The target is a bacterial cupin domain-containing protein.

Target sequence: MQIKSLAASQEIIANDGCRLRELLHPDKDPALITYSLAIAWVDPGQSTHPHALRQTEVYYIIRGNGVMHIGQEAREVGPGDAIVIPPGHAQWIENRGPQALEFAAIVSPPWRAEDDRRLPMPTRG

Starting minibinder: QRFPNLTPELEEDALDLFDFLREFREARGRPARDPVFTPEELSVVRSWATYFAGPGDPEGTELFIEAVREEFA

This is the structural model for those sequences.
């Protein structure tokens, strides 16, 4: 039985600017899974940087409320919502609320740095 | 400019998408330079076009998509 404790996991700043703790990645714990799992936090008044992954990503909202953006589509999301982010689409999530937005991020195939492209902010005309 | 109908900023963004899309295709076992786009690939192209051109620039959106089609033709 493999158990990964969130409290024991190292916090990093992800490529999209959120705080993140990776729990499961097959490159670190070989052979058992074909996806990666992390927990992410977006602080009040912050947003992730717009980016695109070559993989499918799922967010599961644990705590807080946010606005999920995929391309030009924007939807309010909250605890218990699961969000499917199609591969290659421009995406970001914003926290307009007073508490940290906490969510699980599942990436399949497993997340790798070379698959995660930050997008420049559009020039405002 | 390689795509003179685009602003210099949109051309730079289109060049980024060309590289991303080639890698996206390769990860799926597709030829990097196929002139025929799958529905999934077209949705990616439109997602980037609308993101970079912005909601108030439908002409820029379509010119961006046209530049992508020219690159892969």
């Amino acid at each position: 039985m493999q158990i990964k404790s969130l409290a024991a996991s190292q916090e990093i700043i992800a490529n999209d600017g959120c705080r993140l703790r990776e729990l499961l990645h097959p490159d670190k714990d070989p052979a058992l899974i074909t996806y990666s799992l992390a927990i992410a936090w977006v602080d009040p008044g912050q947003s992730t940087h717009p980016h695109a992954l070559r993989q499918t990503e799922v967010y599961y909202i644990i705590r807080g409320n946010g606005v999920m953006h995929i391309g030009q589509e924007a939807r309010e999301v909250g605890p218990g919502d699961a969000i499917v982010i199609p591969p290659g689409h421009a995406q970001w999530i914003e926290n307009r609320g007073p508490q940290a937005l906490e969510f699980a991020a599942i990436v399949s195939p497993p997340w790798r740095a070379e698959d995660d492209r930050r997008l420049p902010m559009p020039t405002r005309g | 400019q390689r795509f003179p109908n685009l602003t210099p900023e949109l051309e730079e963004d289109a060049l980024d998408l060309f590289d991303f899309l080639r890698e996206f295709r390769e990860a799926r076992g597709r030829p990097a330079r196929d002139p025929v786009f799958t529905p999934e690939e077209l949705s990616v192209v439109r997602s980037w076009a609308t993101y970079f051109a912005g909601p108030g620039d439908p002409e820029g959106t379509e010119l961006f998509i046209e530049a992508v089609r020219e690159e892969f033709a």

Every structure and every shift in binding described here comes from prediction, not experiment.

## Positions 13, 47 and 55

What does D13F+S47L+P55L do to the starting binder, our first template? Predicted affinity is far lower. Originally, binder S47 in helix 2 rests on target H89 and hydrogen-bonds to the A90 backbone, loop residue P55 meets target Q72, and D13 in helix 1 grazes target P120. The variant cannot be placed reliably on the target, so its contacts cannot tell us which change is responsible.

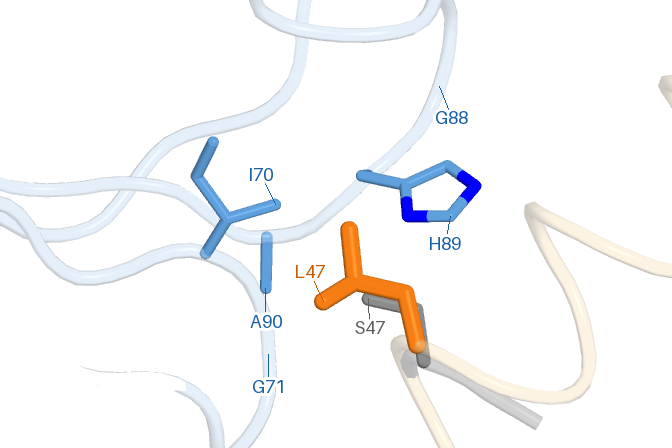
S47L, overlaid on the template's pose near target H89 and A90, with the old side chain gray, the new one orange and target residues blue. Only one of the repeated predictions is pictured each time, with dashes for its possible hydrogen bonds; a bond that most other predictions lack is treated as absent in the text.

## Position 20

How does F20A fare in helix 1? It is predicted to be strongly deleterious. The binder's phenylalanine lies against target A52, R54, G88 and R117, whereas alanine leaves no convincing binding mode. A methyl group is probably too small to span this patch.

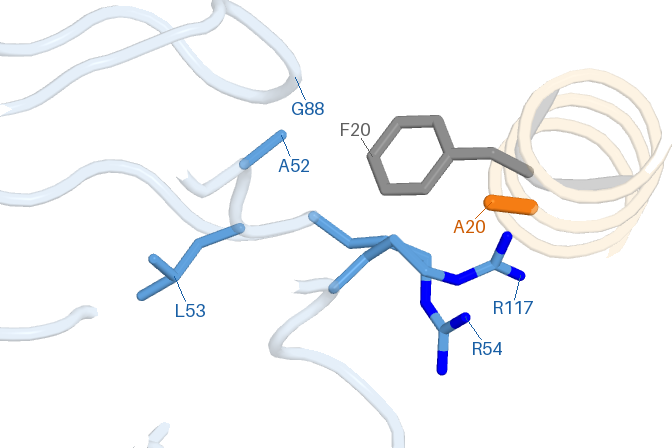
F20A, overlaid on the template's pose beside target A52, R54, G88 and R117.

## Position 48

And W48S, in helix 2? Predicted affinity falls sharply. Binder W48 packs against target A52 and L119 and hydrogen-bonds to the G88 backbone. With serine, the binder's placement becomes uncertain. A hydroxyl can form hydrogen bonds too, but presumably lacks the indole's reach and nonpolar surface.

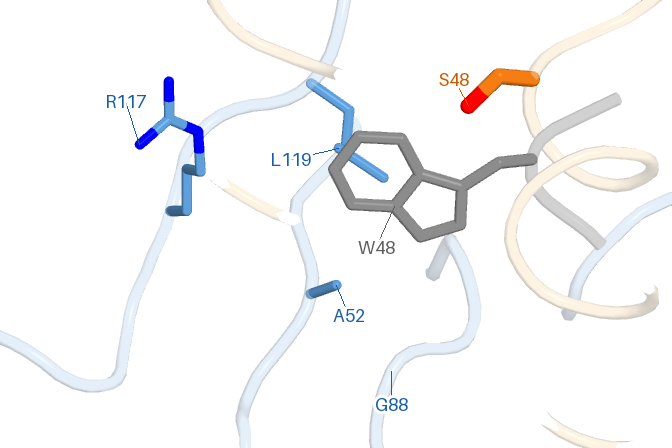
W48S beside target A52, G88, R117 and L119.

## Position 13

What happens with D13F alone? Predicted affinity is higher, and this variant becomes the template. Where aspartate only brushes target P120, phenylalanine covers P120 and P122, plausibly because proline rings suit a nonpolar partner. Binder E9 gains hydrogen bonds to target T123, and the binder's D16 backbone bonds to target R117, although some contacts with target Q72 go. The earlier triple variant's loss therefore probably involves S47L, P55L or both.

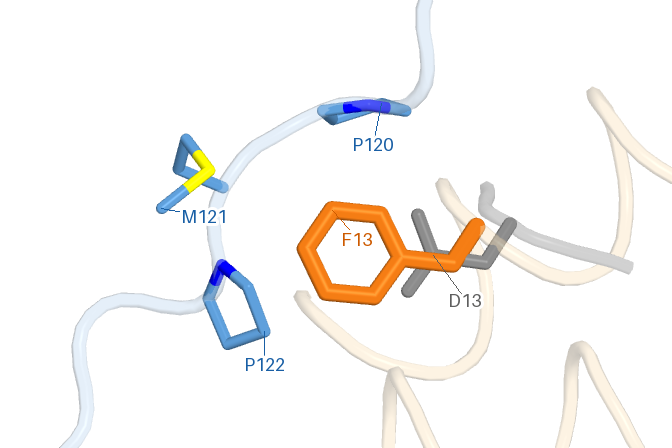
D13F beside target P120, M121 and P122.

## Position 28

What would you expect of R28V in helix 1? The change is predicted to be highly deleterious. Binder R28 hydrogen-bonds to the backbone of target R54 and leans on P87. The valine variant yields no dependable complex, perhaps because its short side chain can neither reach as far nor donate that bond.

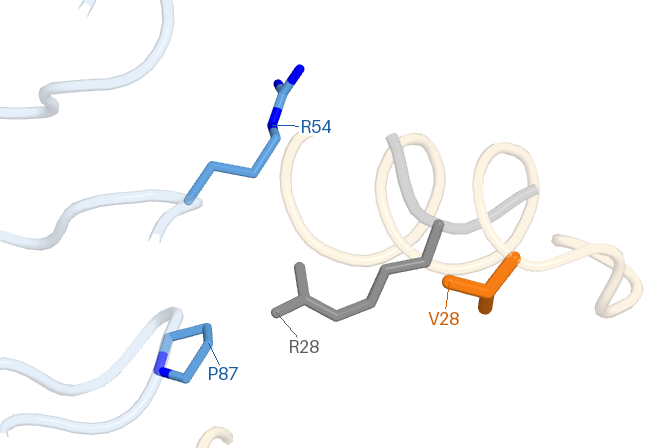
R28V beside target R54 and P87.

## Position 54

How does a binder loop respond to G54Y? Predicted affinity is lower. Glycine only just reaches target R124, while tyrosine finds no lasting partner, and the backbone of binder Y51 loses its hydrogen bond to R124. The loop may rely on a shape that glycine adopts more easily.

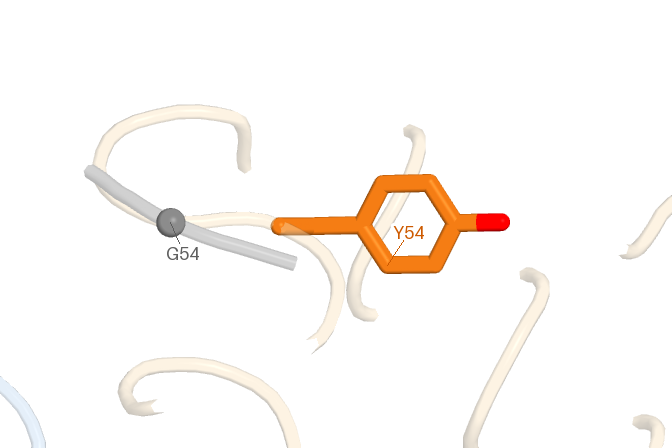
G54Y, with the template overlaid on the variant's pose and no target residue near enough to draw.

## Positions 20, 44 and 52

What follows from F20E+V44H+F52I? Predicted affinity is much lower. In the template, binder F20 covers the patch around target A52, V44 sits on target G88, and F52 meets target L119 and P120. No trustworthy arrangement emerges for the variant. Losing the F20 ring is a plausible cause, given F20A, but the other changes may contribute.

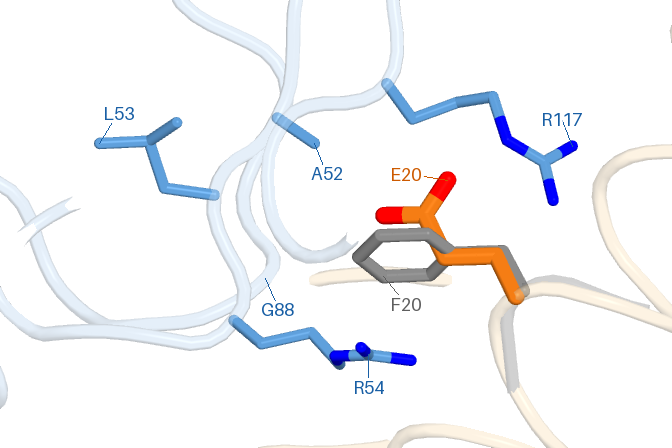
F20E, overlaid on the template's pose near target A52, R54, G88 and R117.

## Position 9

Where does E9Y, early in helix 1, take us? To lower predicted affinity. Binder E9 lies along target P122 and T123, hydrogen-bonding to the threonine's backbone and side chain. Tyrosine keeps only the packing against T123, and binder D16, S47 and W48 also lose contacts. The carboxylate seems better suited to holding this target loop.

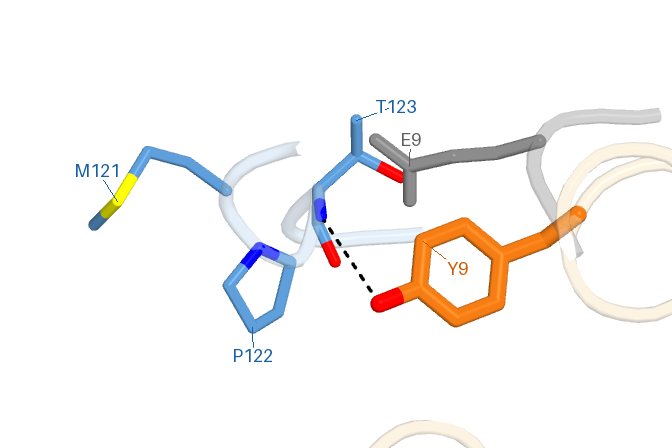
E9Y beside target M121, P122 and T123.

## Position 27

What about A27E in helix 1? It is predicted to be neutral, so the template stays. Alanine hardly reaches target R54. Glutamate forms a salt bridge with it, but also approaches the negatively charged target D115, and the attraction and repulsion may cancel.

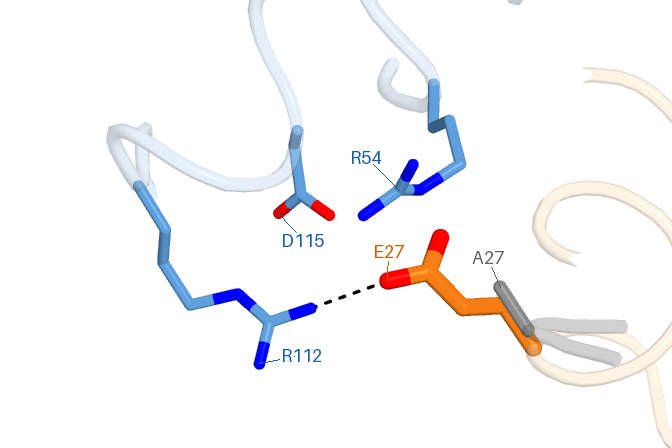
A27E beside target R54, R112 and D115.

## Positions 20, 43 and 44

How does F20W+S43A+V44I compare? Its predicted affinity is far below the template's. Tryptophan keeps much of the F20 patch but misses target A52, and alanine gives up the hydrogen bond from binder S43 to target H89. Isoleucine adds target P87 to valine's contact with G88, while binder E23 loses its salt bridge to target R117. No change is isolated here, but even conservative swaps can be costly together.

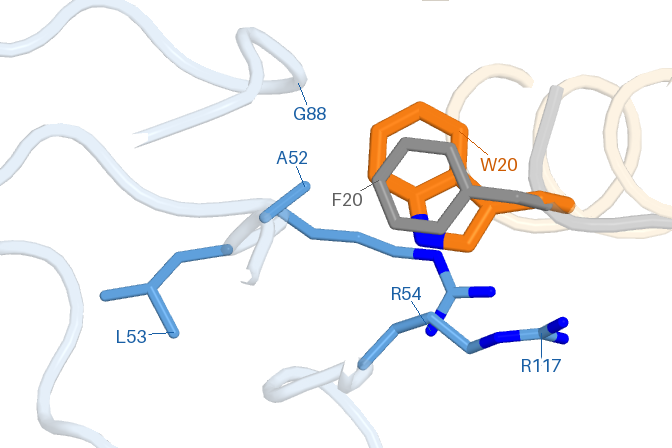
F20W beside target A52, R54, G88 and R117.

## Position 24

What does F24W do in helix 1? It is predicted to be deleterious. Binder F24 contacts target R54, P87 and G88, and tryptophan retains R54 and P87 only. Binder V44 and W48 gain some packing, but the larger ring probably fits this target loop less closely.

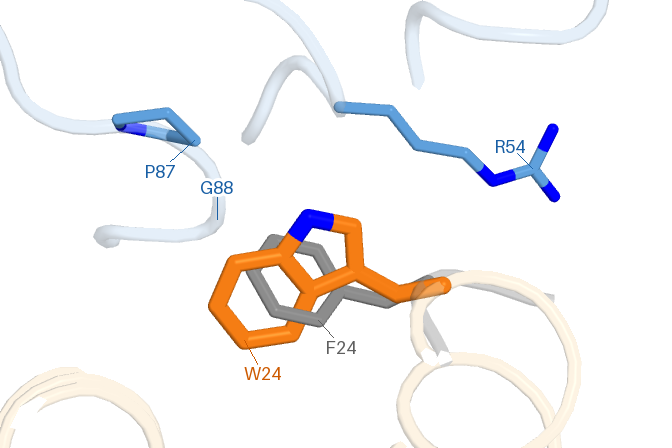
F24W beside target R54, P87 and G88.

## Positions 17, 23 and 27

Suppose helix 1 takes L17F+E23D+A27K: what then? The combination is predicted to be beneficial and becomes the template. Binder K27 lies along target R54, despite their like charges, and forms a salt bridge with D115 that alanine could not. Binder D23 keeps glutamate's bridge to target R54 but not to R117, and position 17 has no stable target contact before or after. The D115 pairing is a tempting explanation, yet no variant tests these changes separately.

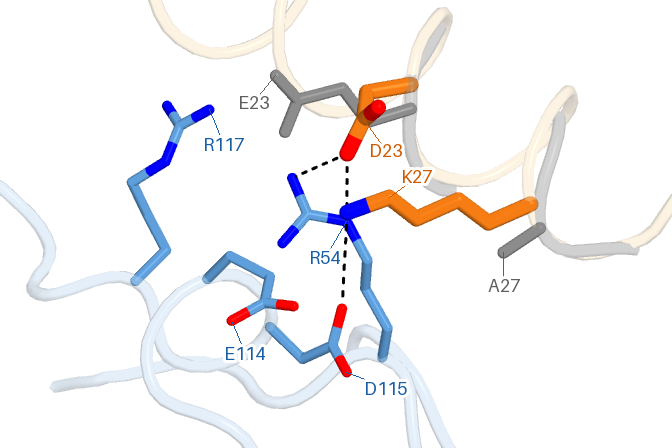
E23D+A27K beside target R54, E114, D115 and R117.

## Back to position 9

How does E9K behave on this template? Predicted affinity drops steeply. Glutamate's hydrogen bonds to target T123 disappear, lysine scarcely touches that residue, and packing shifts around binder F13, Y51 and F52. Together with E9Y, this suggests that the site favors a strong hydrogen-bond acceptor.

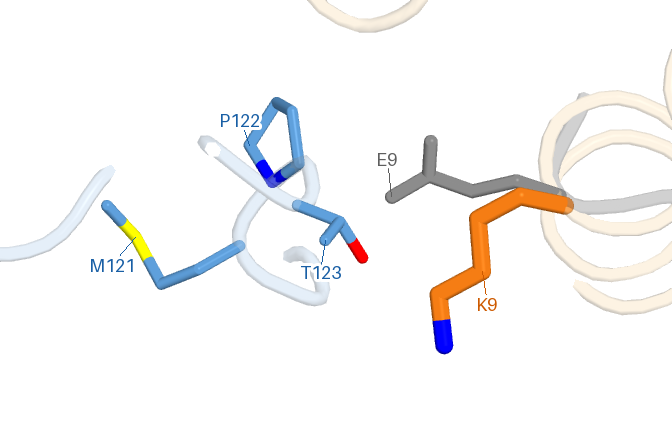
E9K beside target M121, P122 and T123.

## Back to position 13

And if we make F13M? Predicted affinity is about the same, and phenylalanine is retained. In this template the ring rests on target L119 and P120, while methionine meets P120 and P122, with gains and losses elsewhere. Nonpolar bulk appears to matter more here than aromaticity.

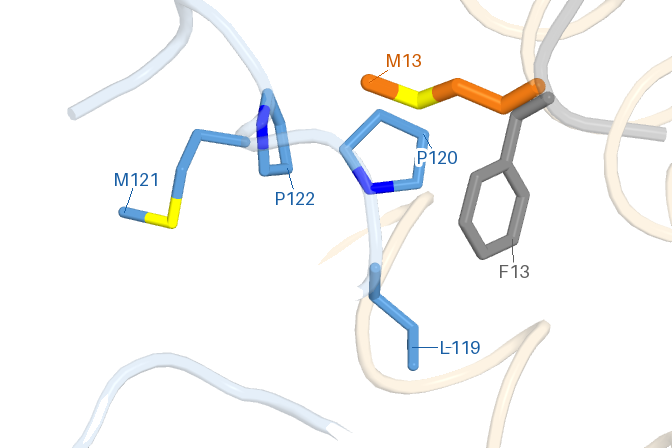
F13M beside target L119, P120 and P122.

## Position 16

What comes of D16E in helix 1? Predicted affinity is higher, and the change joins the template. Aspartate merely skims target R117 and P120. Glutamate forms a salt bridge with R117, hydrogen-bonds to it through the binder backbone, and packs against P120. Binder F52 also picks up target M121. The extra methylene probably brings the same charge within reach of its partner.

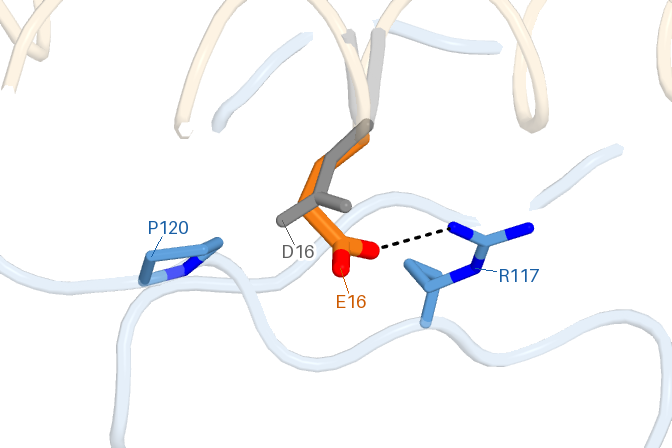
D16E beside target R117 and P120.

## Back to position 27

What is the effect of K27F? It is predicted to be neutral, so lysine stays. Phenylalanine gives up the salt bridge to target D115 and the hydrogen bond to the E114 backbone, but keeps target R54 and adds Q55 and P109. Broader packing may offset the lost polar contacts.

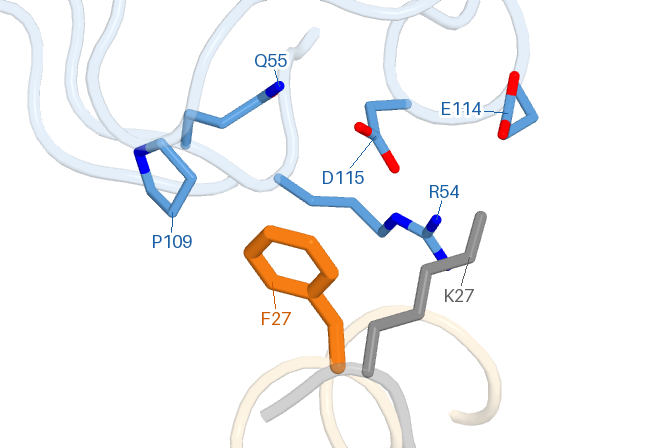
K27F beside target R54, Q55, P109, E114 and D115.

## The resulting binder

The best design carries D13F+D16E+L17F+E23D+A27K, and its predicted affinity is far higher than that of the starting binder.

Final sequence: QRFPNLTPELEEFALEFFDFLRDFREKRGRPARDPVFTPEELSVVRSWATYFAGPGDPEGTELFIEAVREEFA

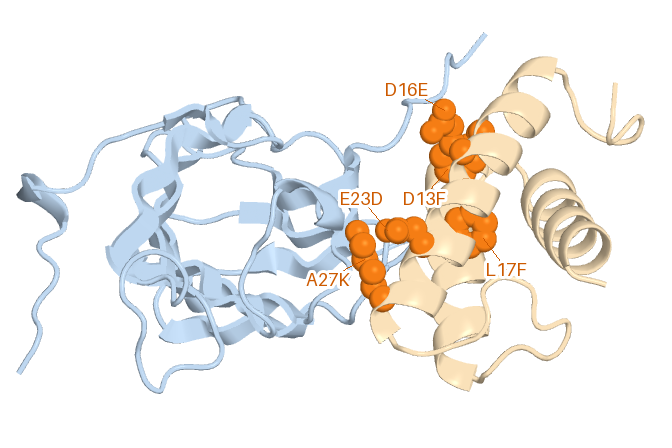
The whole final complex, with the target pale blue, the binder pale orange and side chains that differ from the start as orange spheres.

So what does this target want? The predictions favor an aromatic core of binder F20, F24 and W48 over the surface around target A52, P87 and G88. Binder Y51 also packs broadly, and S43, V44, S47, T50 and F52 extend the interface along helix 2, although none of these is changed alone.

Around that core, the predictions favor glutamate at binder position 9 to hydrogen-bond with target T123, a sizeable nonpolar residue at 13 against target P120, and glutamate at 16 to reach target R117. Arginine is preferred to valine at 28. Position 27 accepts either lysine, paired with target D115, or phenylalanine, while glutamate there brings no predicted gain over alanine.

The changes to avoid, by these predictions, are shrinking binder F20 or W48, enlarging F24 to tryptophan, replacing the E9 carboxylate, and putting a bulky ring at loop residue G54.